# Recognition of a CheW-like Domain by a Helical Minibinder

A surface that combines nonpolar side chains, exposed backbone and scattered charges poses a problem of fit: a partner must cover the greasy groups without depriving the polar ones of hydrogen bonds. This site, on a CheW-like domain-containing protein from Pseudomonadota, presented all three to an 84-residue minibinder.

Target sequence: MIEDAKSSRAWLLDFGEGLQAAIGYHEMLQVLLSAKLFEVPCTPQYCREVFIFQNDILPVFDLSSLLVREKITPLMDQVLGIALYQENPSHPIRYAALRLASMPQSIFVSDEQACDLPADQDYWKPFALSSFSRDEVVIPIIDLGYLFSEEFNAFKYGESD

Starting binder: MSKKLEKFINDLREEYGEESPTEGGILAFRLIVVLFKYSPNQELLNDLEQILEKYGDDMEPGERKELEEILEEVKKKLAEELAQ

The predicted pose of the binder on its target:
Amino acid sequence: MIEDAKSSRAWLLDFGEGLQAAIGYHEMLQVLLSAKLFEVPCTPQYCREVFIFQNDILPVFDLSSLLVREKITPLMDQVLGIALYQENPSHPIRYAALRLASMPQSIFVSDEQACDLPADQDYWKPFALSSFSRDEVVIPIIDLGYLFSEEFNAFKYGESD
Amino acid sequence: MSKKLEKFINDLREEYGEESPTEGGILAFRLIVVLFKYSPNQELLNDLEQILEKYGDDMEPGERKELEEILEEVKKKLAEELAQ
Repeated sequence: MIEDAKSSRAWLLDFGEGLQAAIGYHEMLQVLLSAKLFEVPCTPQYCREVFIFQNDILPVFDLSSLLVREKITPLMDQVLGIALYQENPSHPIRYAALRLASMPQSIFVSDEQACDLPADQDYWKPFALSSFSRDEVVIPIIDLGYLFSEEFNAFKYGESD
Repeated sequence: MSKKLEKFINDLREEYGEESPTEGGILAFRLIVVLFKYSPNQELLNDLEQILEKYGDDMEPGERKELEEILEEVKKKLAEELAQ
């Protein structure tokens, strides 16, 4: 029997190239379908764009560019998820944008769905808090605080594909 | 100043209505610093230095001092990254 007290709401995110992940329901502020992005030269493809949102300067992360060596499907429409994060509990809440391939989907995740990441998805491990099974697919839950932290970016992605 | 950096500054001025070249440069400096956090590299450091070289004398002294302090932190972070 399933009770709402054992389920949490989440956003299922589609990053393209077969990549899906989830974040907590309250970690998405809004979705933008049109924003003027500025590309900064000499930056890695996964984080080369920036824009101004409500007087804040937000980086745009493209996780498919980080995790896939060669992208096959070009994005035809711009979908940006404005995410909230804290690097740790003592820090203020900050914002960053995630480039998405489609609109986020609201889902419910129960504790019984919890599972380990399979070996062929271990590329999620550096920034996955946990994972769950949905429709025979294992979906990581992203640690946004780490993903957007200085510790992650110093980690070694400056010379990757 | 490089042509790519000049274009970046001009595009920002056009989008945000910054008539002052100096204010466009300051905005560009701040945007580059945001991405430097995620991609420390010498080319971005060079861009920051070029902005201060070209526009620094036209900035208000307090703002120039703030940007110079940010530049010193950027240099320190890059040196730490290269030492790893």

The binder's first helix lay along the target loop from Lys36 to Pro41, and its second crossed the target strand residues Val50, Ile52, Ile57 and Pro59. Its third helix met target Cys42 and Thr43, while its fourth reached target Glu150.

All structures and binding effects described here came from computation, not measurement. Each variant introduced replacements into the running best, initially the starting binder.

## 1. Leu31Asn and Leu44Tyr

In this binder, Leu31Asn and Leu44Tyr greatly reduced predicted binding. Binder Leu31 had rested on target Val50 and Ile57, and binder Leu44 on target Thr43. The variant could not be placed reliably. An amide may have suited the nonpolar strands poorly, or the tyrosine may have crowded the loop.

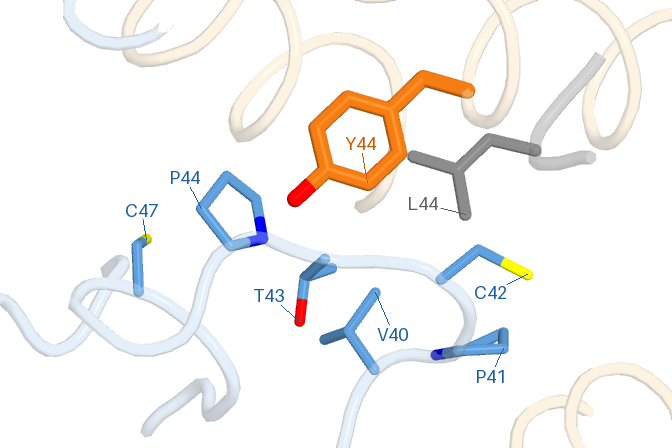
Leu44Tyr beside target Val40 to Pro44 and Cys47, with the old side chain gray, the new one orange and target residues blue. In every panel, a dashed line is a polar contact in that particular model; only those that persist from model to model count as bonds in the text.

## 2. Asn41Tyr and Lys77His

The predicted change in binding for Asn41Tyr and Lys77His was a large decrease. Binder Asn41, in a loop, had hydrogen-bonded to the target's Cys42 backbone, while binder Lys77 formed a salt bridge with target Glu150. No dependable complex emerged, but a bulky phenol and a mostly neutral imidazole were unlikely to reproduce those interactions.

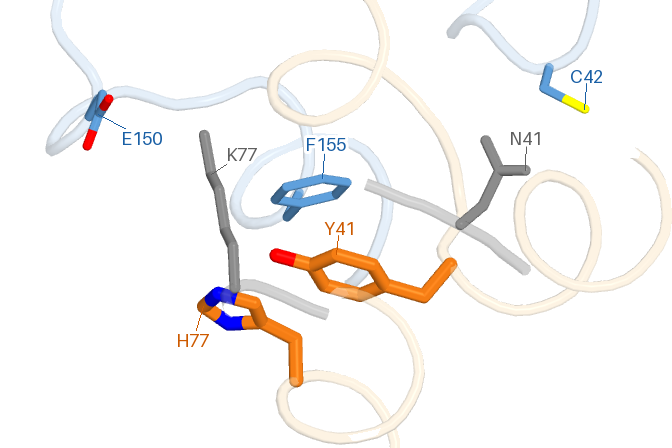
Asn41Tyr and Lys77His with target Cys42, Glu150 and Phe155.

## 3. Leu27Met and Asn41Asp

The binder bearing Leu27Met and Asn41Asp was predicted to hold the target far less well than the running best. Binder Leu27, in helix 2, had contacted target Ile52; the new arrangement was uncertain. Aspartate resembles asparagine in shape but lacks its side-chain hydrogen-bond donor, a possible liability beside the target's Cys42 backbone.

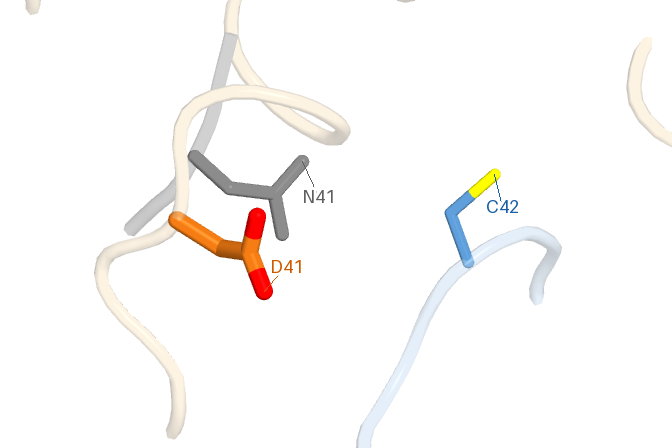
Asn41Asp beside target Cys42.

## 4. Glu15Phe and Asn41Leu

Once Glu15Phe and Asn41Leu were made, the modelled interaction was severely undermined. Binder Phe15 retained contact with target Lys36 and Phe38 and added Ile52, but binder Leu41 found no stable partner. The binder's Ser39 now bonded to the target's Cys42 backbone, while its Tyr16, Leu27 and Leu35 each lost some packing. The new contacts apparently could not compensate.

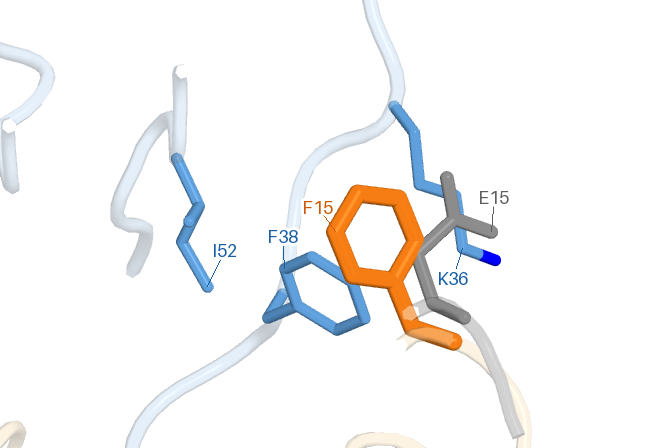
Glu15Phe with target Lys36, Phe38 and Ile52.

## 5. Tyr38Leu and Leu44Glu

In this binder, Tyr38Leu and Leu44Glu sharply reduced computed binding. Binder Tyr38, in helix 2, had nestled among target Cys47, Pro59, Phe61, Phe148 and Asn153, hydrogen-bonding to the Phe148 backbone. The variant had no trustworthy placement. Losing the ring, introducing a charge beside target Thr43, or both could have been responsible.

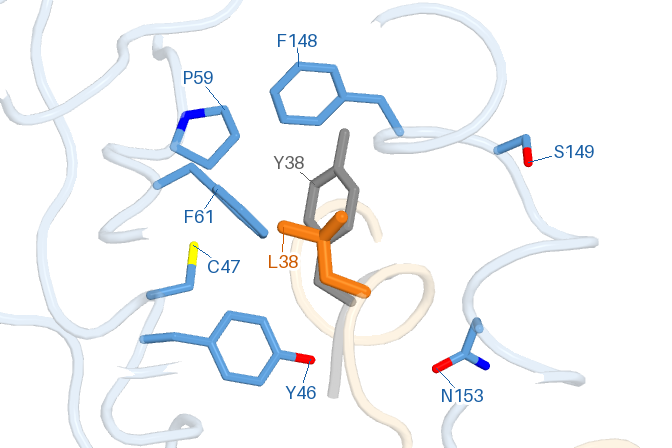
Tyr38Leu among target residues including Cys47, Pro59, Phe61 and Phe148.

## 6. Glu15Asp and Val34Thr

For Glu15Asp and Val34Thr, the predicted change in binding was negligible. Binder Asp15 kept its neighbours and formed a salt bridge with target Lys36. Binder Thr34, branched like valine, stayed on target Ile57 and Pro59 and also reached Val50. The extra contacts brought no evident net benefit, and neither replacement was retained.

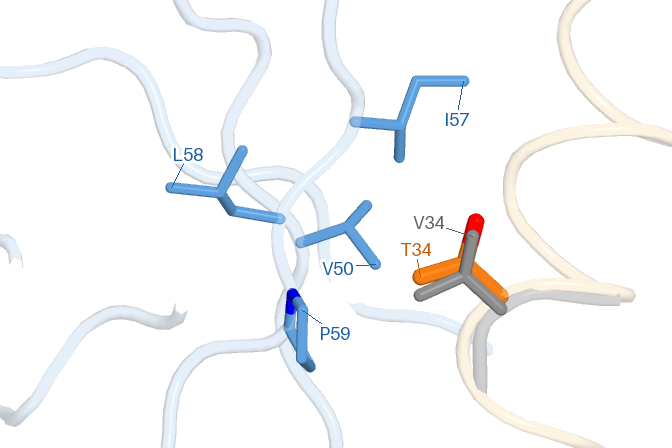
Val34Thr with target Val50, Ile57, Leu58 and Pro59.

## 7. Asp11Trp and Glu15His

The binder bearing Asp11Trp and Glu15His was expected to adhere far more weakly than the running best. In binder helix 1, Asp11 had only grazed target Phe38, whereas Glu15 lay against both that ring and target Lys36. No reliable geometry was obtained. Added bulk, or less negative charge near the lysine, may have hurt.

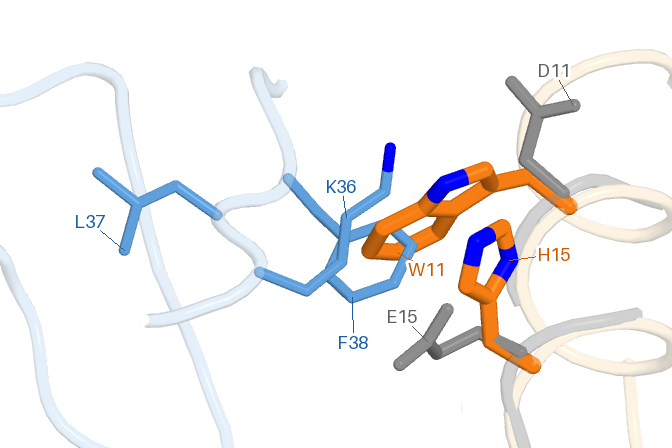
Asp11Trp and Glu15His, overlaid on the earlier design's pose, with target Lys36, Leu37 and Phe38.

## 8. Glu15Trp and Tyr38Leu

Once Glu15Trp and Tyr38Leu were introduced, the predicted interaction was greatly weakened, and the binder's position became uncertain. Leucine again replaced the ring facing target Phe61 and Phe148, suggesting that nonpolar character alone was insufficient there. The large indole introduced near target Lys36 could also have contributed.

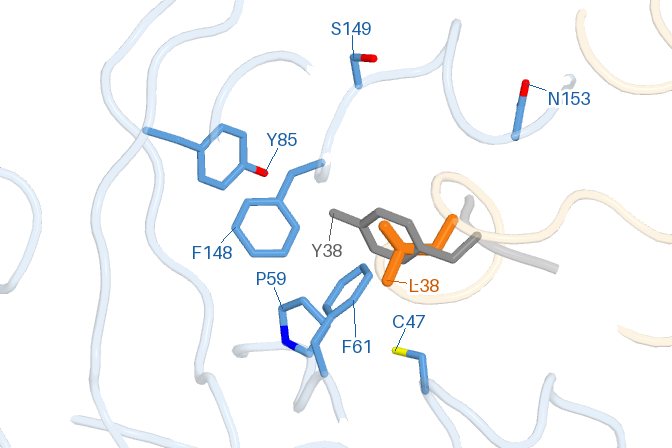
Tyr38Leu with target residues including Pro59, Phe61, Tyr85 and Phe148.

## 9. Lys37Asn and Tyr38Thr

In this binder, Lys37Asn and Tyr38Thr lowered predicted binding steeply. Asparagine lacked the charge with which binder Lys37 had paired with target Glu87, and threonine was probably too short to fill the tyrosine's place. Without a credible model of the complex, both explanations remained inferences.

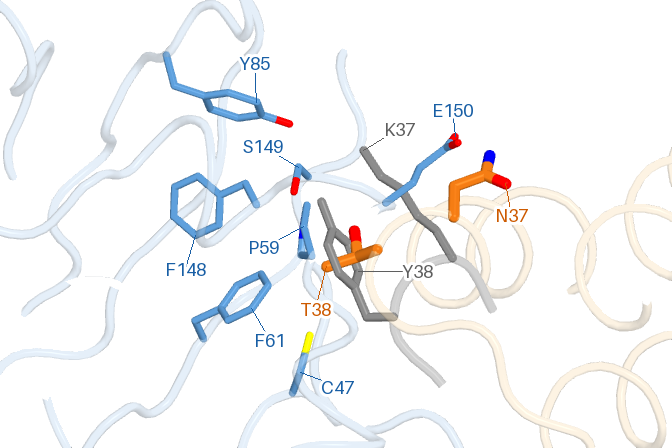
Lys37Asn and Tyr38Thr with target residues including Pro59, Phe61, Phe148 and Glu150.

## 10. Ile32Tyr and Leu35Ala

The computed change in binding for Ile32Tyr and Leu35Ala was a large increase. Binder Ile32 had scarcely reached target Val40, whereas tyrosine lay against both Val40 and Pro41. Binder Leu35 had contacted target Val40, Thr43, Arg48, Val50 and Pro59; alanine kept only Val40.

Meanwhile, binder Leu31 gained target Phe38 and Ile52, and binder Ser39 gained target Thr43. Redistributing bulk along helix 2 may have let it settle more favourably, although neither replacement was tested alone. This variant became the running best.

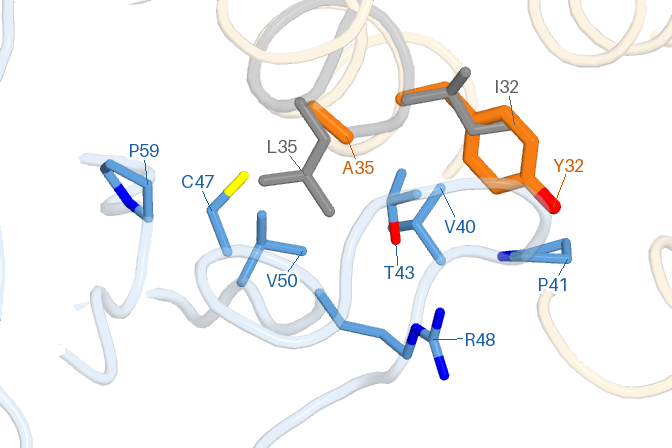
Ile32Tyr and Leu35Ala with target residues including Val40, Pro41, Thr43, Val50 and Pro59.

## 11. Phe8Ile and Ser39Met

The binder bearing Phe8Ile and Ser39Met was predicted to grip the target far less well than the running best. Binder Phe8 had covered target Phe38, Glu39 and Val40, but isoleucine only brushed that loop. Binder Met39 reached target Tyr157, while neighbouring binder Tyr38 lost its contacts with target Tyr85 and Phe148. Disturbance at either site may have outweighed the added reach.

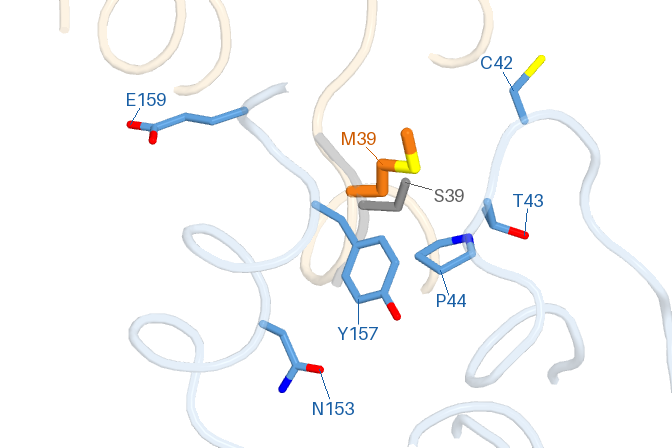
Ser39Met with target residues including Thr43, Pro44 and Tyr157.

## 12. Leu12Ile and Tyr38Phe

Once Leu12Ile and Tyr38Phe were made, the modelled interaction remained about as strong as in the running best. Binder Ile12 still met target Phe38. At binder position 38, phenylalanine kept the packing against target Cys47, Pro59, Phe61 and Phe148 but lacked the running best's hydrogen bond to target Tyr85. The ring therefore seemed more important than the hydroxyl. The pair was not carried forward.

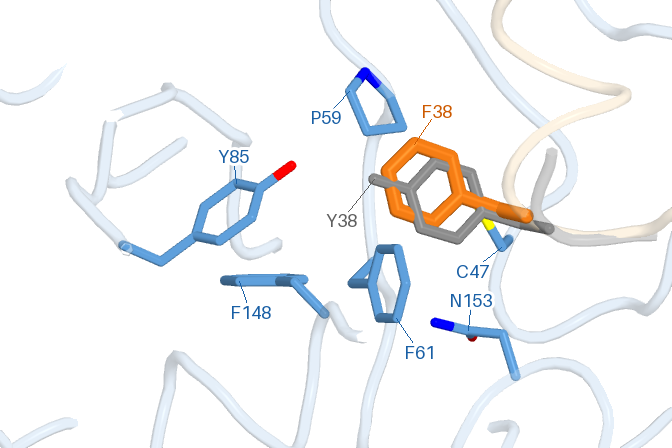
Tyr38Phe with target Cys47, Pro59, Phe61, Tyr85, Phe148 and Asn153.

## 13. Glu15Leu and Lys77Tyr

In this binder, Glu15Leu and Lys77Tyr greatly reduced expected binding. Binder Leu15 still touched target Lys36 and Phe38, but offered no complementary charge. Binder Tyr77 gave up the salt bridge to target Glu150 for a glancing contact with Ala154. Weaker electrostatic attraction at either position was a plausible cause.

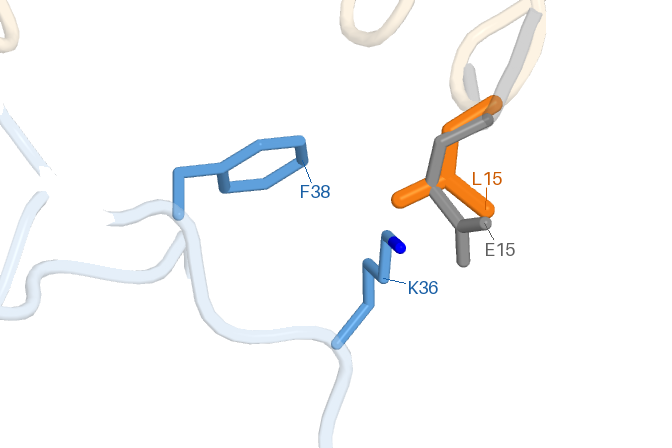
Glu15Leu beside target Lys36 and Phe38.

## 14. Tyr16Phe and Lys77Met

The predicted change in binding for Tyr16Phe and Lys77Met was a decrease. Binder Phe16 preserved the ring contacts with target Phe38 and Ile52, whereas uncharged binder Met77 only skimmed target Glu150. The missing salt bridge seemed the likelier cause, though a role for the lost hydroxyl could not be excluded.

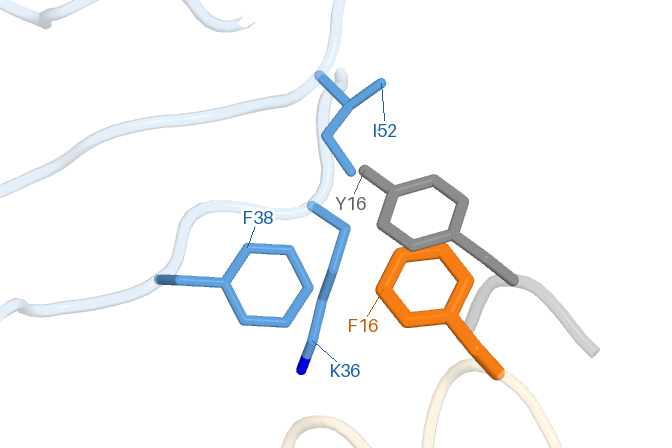
Tyr16Phe with target Lys36, Phe38 and Ile52.

## 15. Leu27Trp and Arg30Tyr

The binder bearing Leu27Trp and Arg30Tyr was computed to hold the target less well than the running best. Binder Trp27 extended from target Ile52 to Ile57, which binder residue 30 hardly touched before or after. Farther along helix 2, binder Tyr32 lost target Pro41, suggesting that accommodating the new rings compromised packing elsewhere.

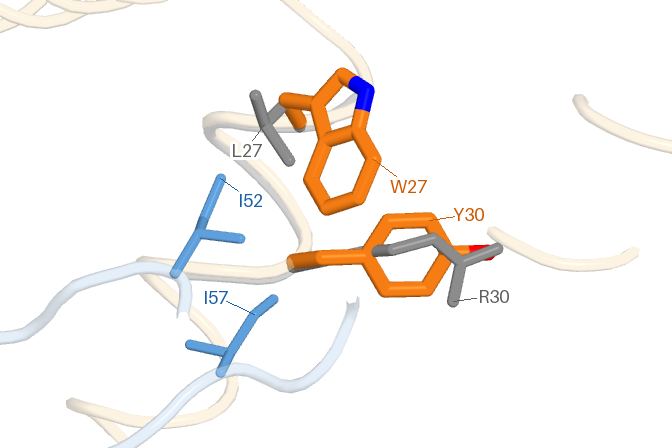
Leu27Trp and Arg30Tyr with target Ile52 and Ile57.

## 16. Phe8Leu and Glu81Phe

Once Phe8Leu and Glu81Phe were made, the predicted interaction was strengthened. Binder Leu8 kept target Phe38 but relinquished Glu39 and Val40. In helix 4, binder Glu81 had only grazed target Ala154, whereas phenylalanine rested against both Asn153 and Ala154. Covering this target helix may have outweighed the losses, although the two contributions were not separated. This variant became the running best.

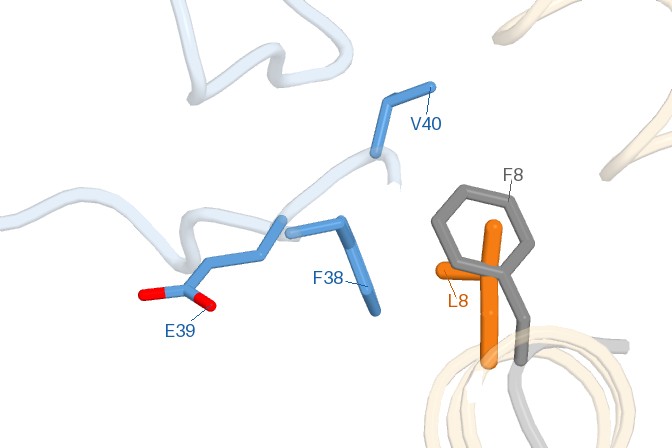
Phe8Leu with target Phe38, Glu39 and Val40.

## 17. Lys4Glu and Ala35Ser

In this binder, Lys4Glu and Ala35Ser reduced modelled binding. Binder Lys4 had leaned on target Pro41, but glutamate made no lasting contact. Binder Ser35 exchanged packing against target Val40 for contact with Pro41, including a hydrogen bond to its backbone. That bond may not have repaid the lost packing and the cost of desolvating a hydroxyl.

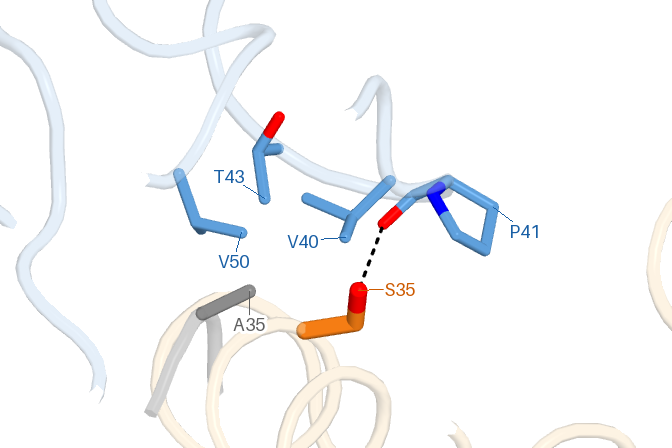
Ala35Ser with target Val40, Pro41, Thr43 and Val50.

## 18. Tyr32Leu and Leu44Glu

For Tyr32Leu and Leu44Glu, the predicted change in binding was a large decrease. Binder Leu32 retained target Pro41 but lost Val40, and binder Glu44 only brushed target Cys42 and Thr43, where leucine had packed. The backbone of binder Tyr38 also lost its hydrogen bond to target Asn153. Poorer nonpolar coverage of the target loop probably contributed.

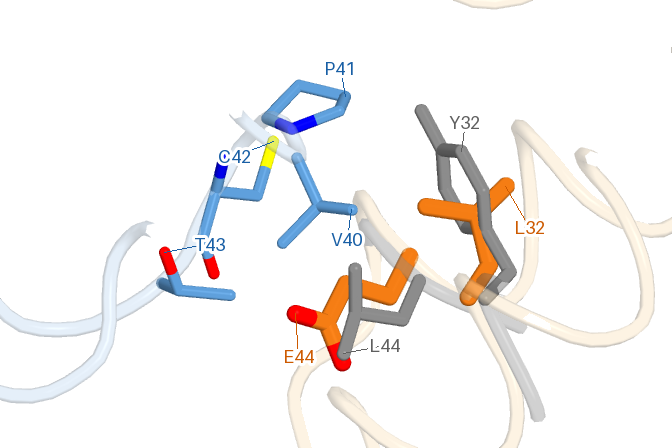
Tyr32Leu and Leu44Glu with target Val40, Pro41, Cys42 and Thr43.

## What the predictions favoured

The best design overall was variant 16, which carried Phe8Leu, Ile32Tyr, Leu35Ala and Glu81Phe. It was predicted to bind far better than the starting binder, and its interface was modelled with confidence.

Final binder: MSKKLEKLINDLREEYGEESPTEGGILAFRLYVVAFKYSPNQELLNDLEQILEKYGDDMEPGERKELEEILEEVKKKLAEFLAQ

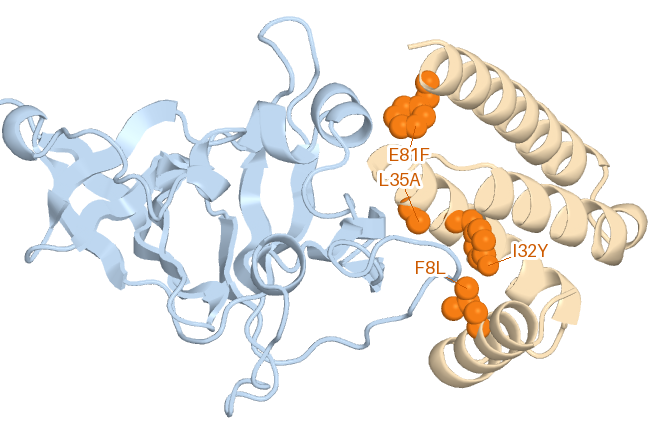
The final complex, with the target pale blue, the binder pale orange and side chains differing from the start as orange spheres.

Because replacements came in pairs, individual preferences remained inferences. Binder helix 2 carried the centre of the interface, with Leu27, Leu31 and Val34 covering the target's nonpolar strands. The predictions favoured tyrosine at binder position 32, against target Val40 and Pro41, together with a small nonpolar residue at binder position 35. They also favoured an aromatic ring at binder position 38, either tyrosine or phenylalanine, facing target Pro59, Phe61 and Phe148.

Around this centre, the favoured binder covered target Phe38 with its Leu8, Leu12 and Tyr16, met target Cys42 with its Asn41 and Leu44, and laid its Phe81 on target Asn153 and Ala154. Complementary charges completed the fit: an acid at binder position 15 near target Lys36, and lysine at binder position 77 opposite target Glu150.

The predictions argued against binders that lost the ring at 38, the amide at 41 or either of those charges, introduced polar side chains at 31 or 35, or placed an acid at 44. Additional contacts were generally a poor bargain when they came at the expense of these features.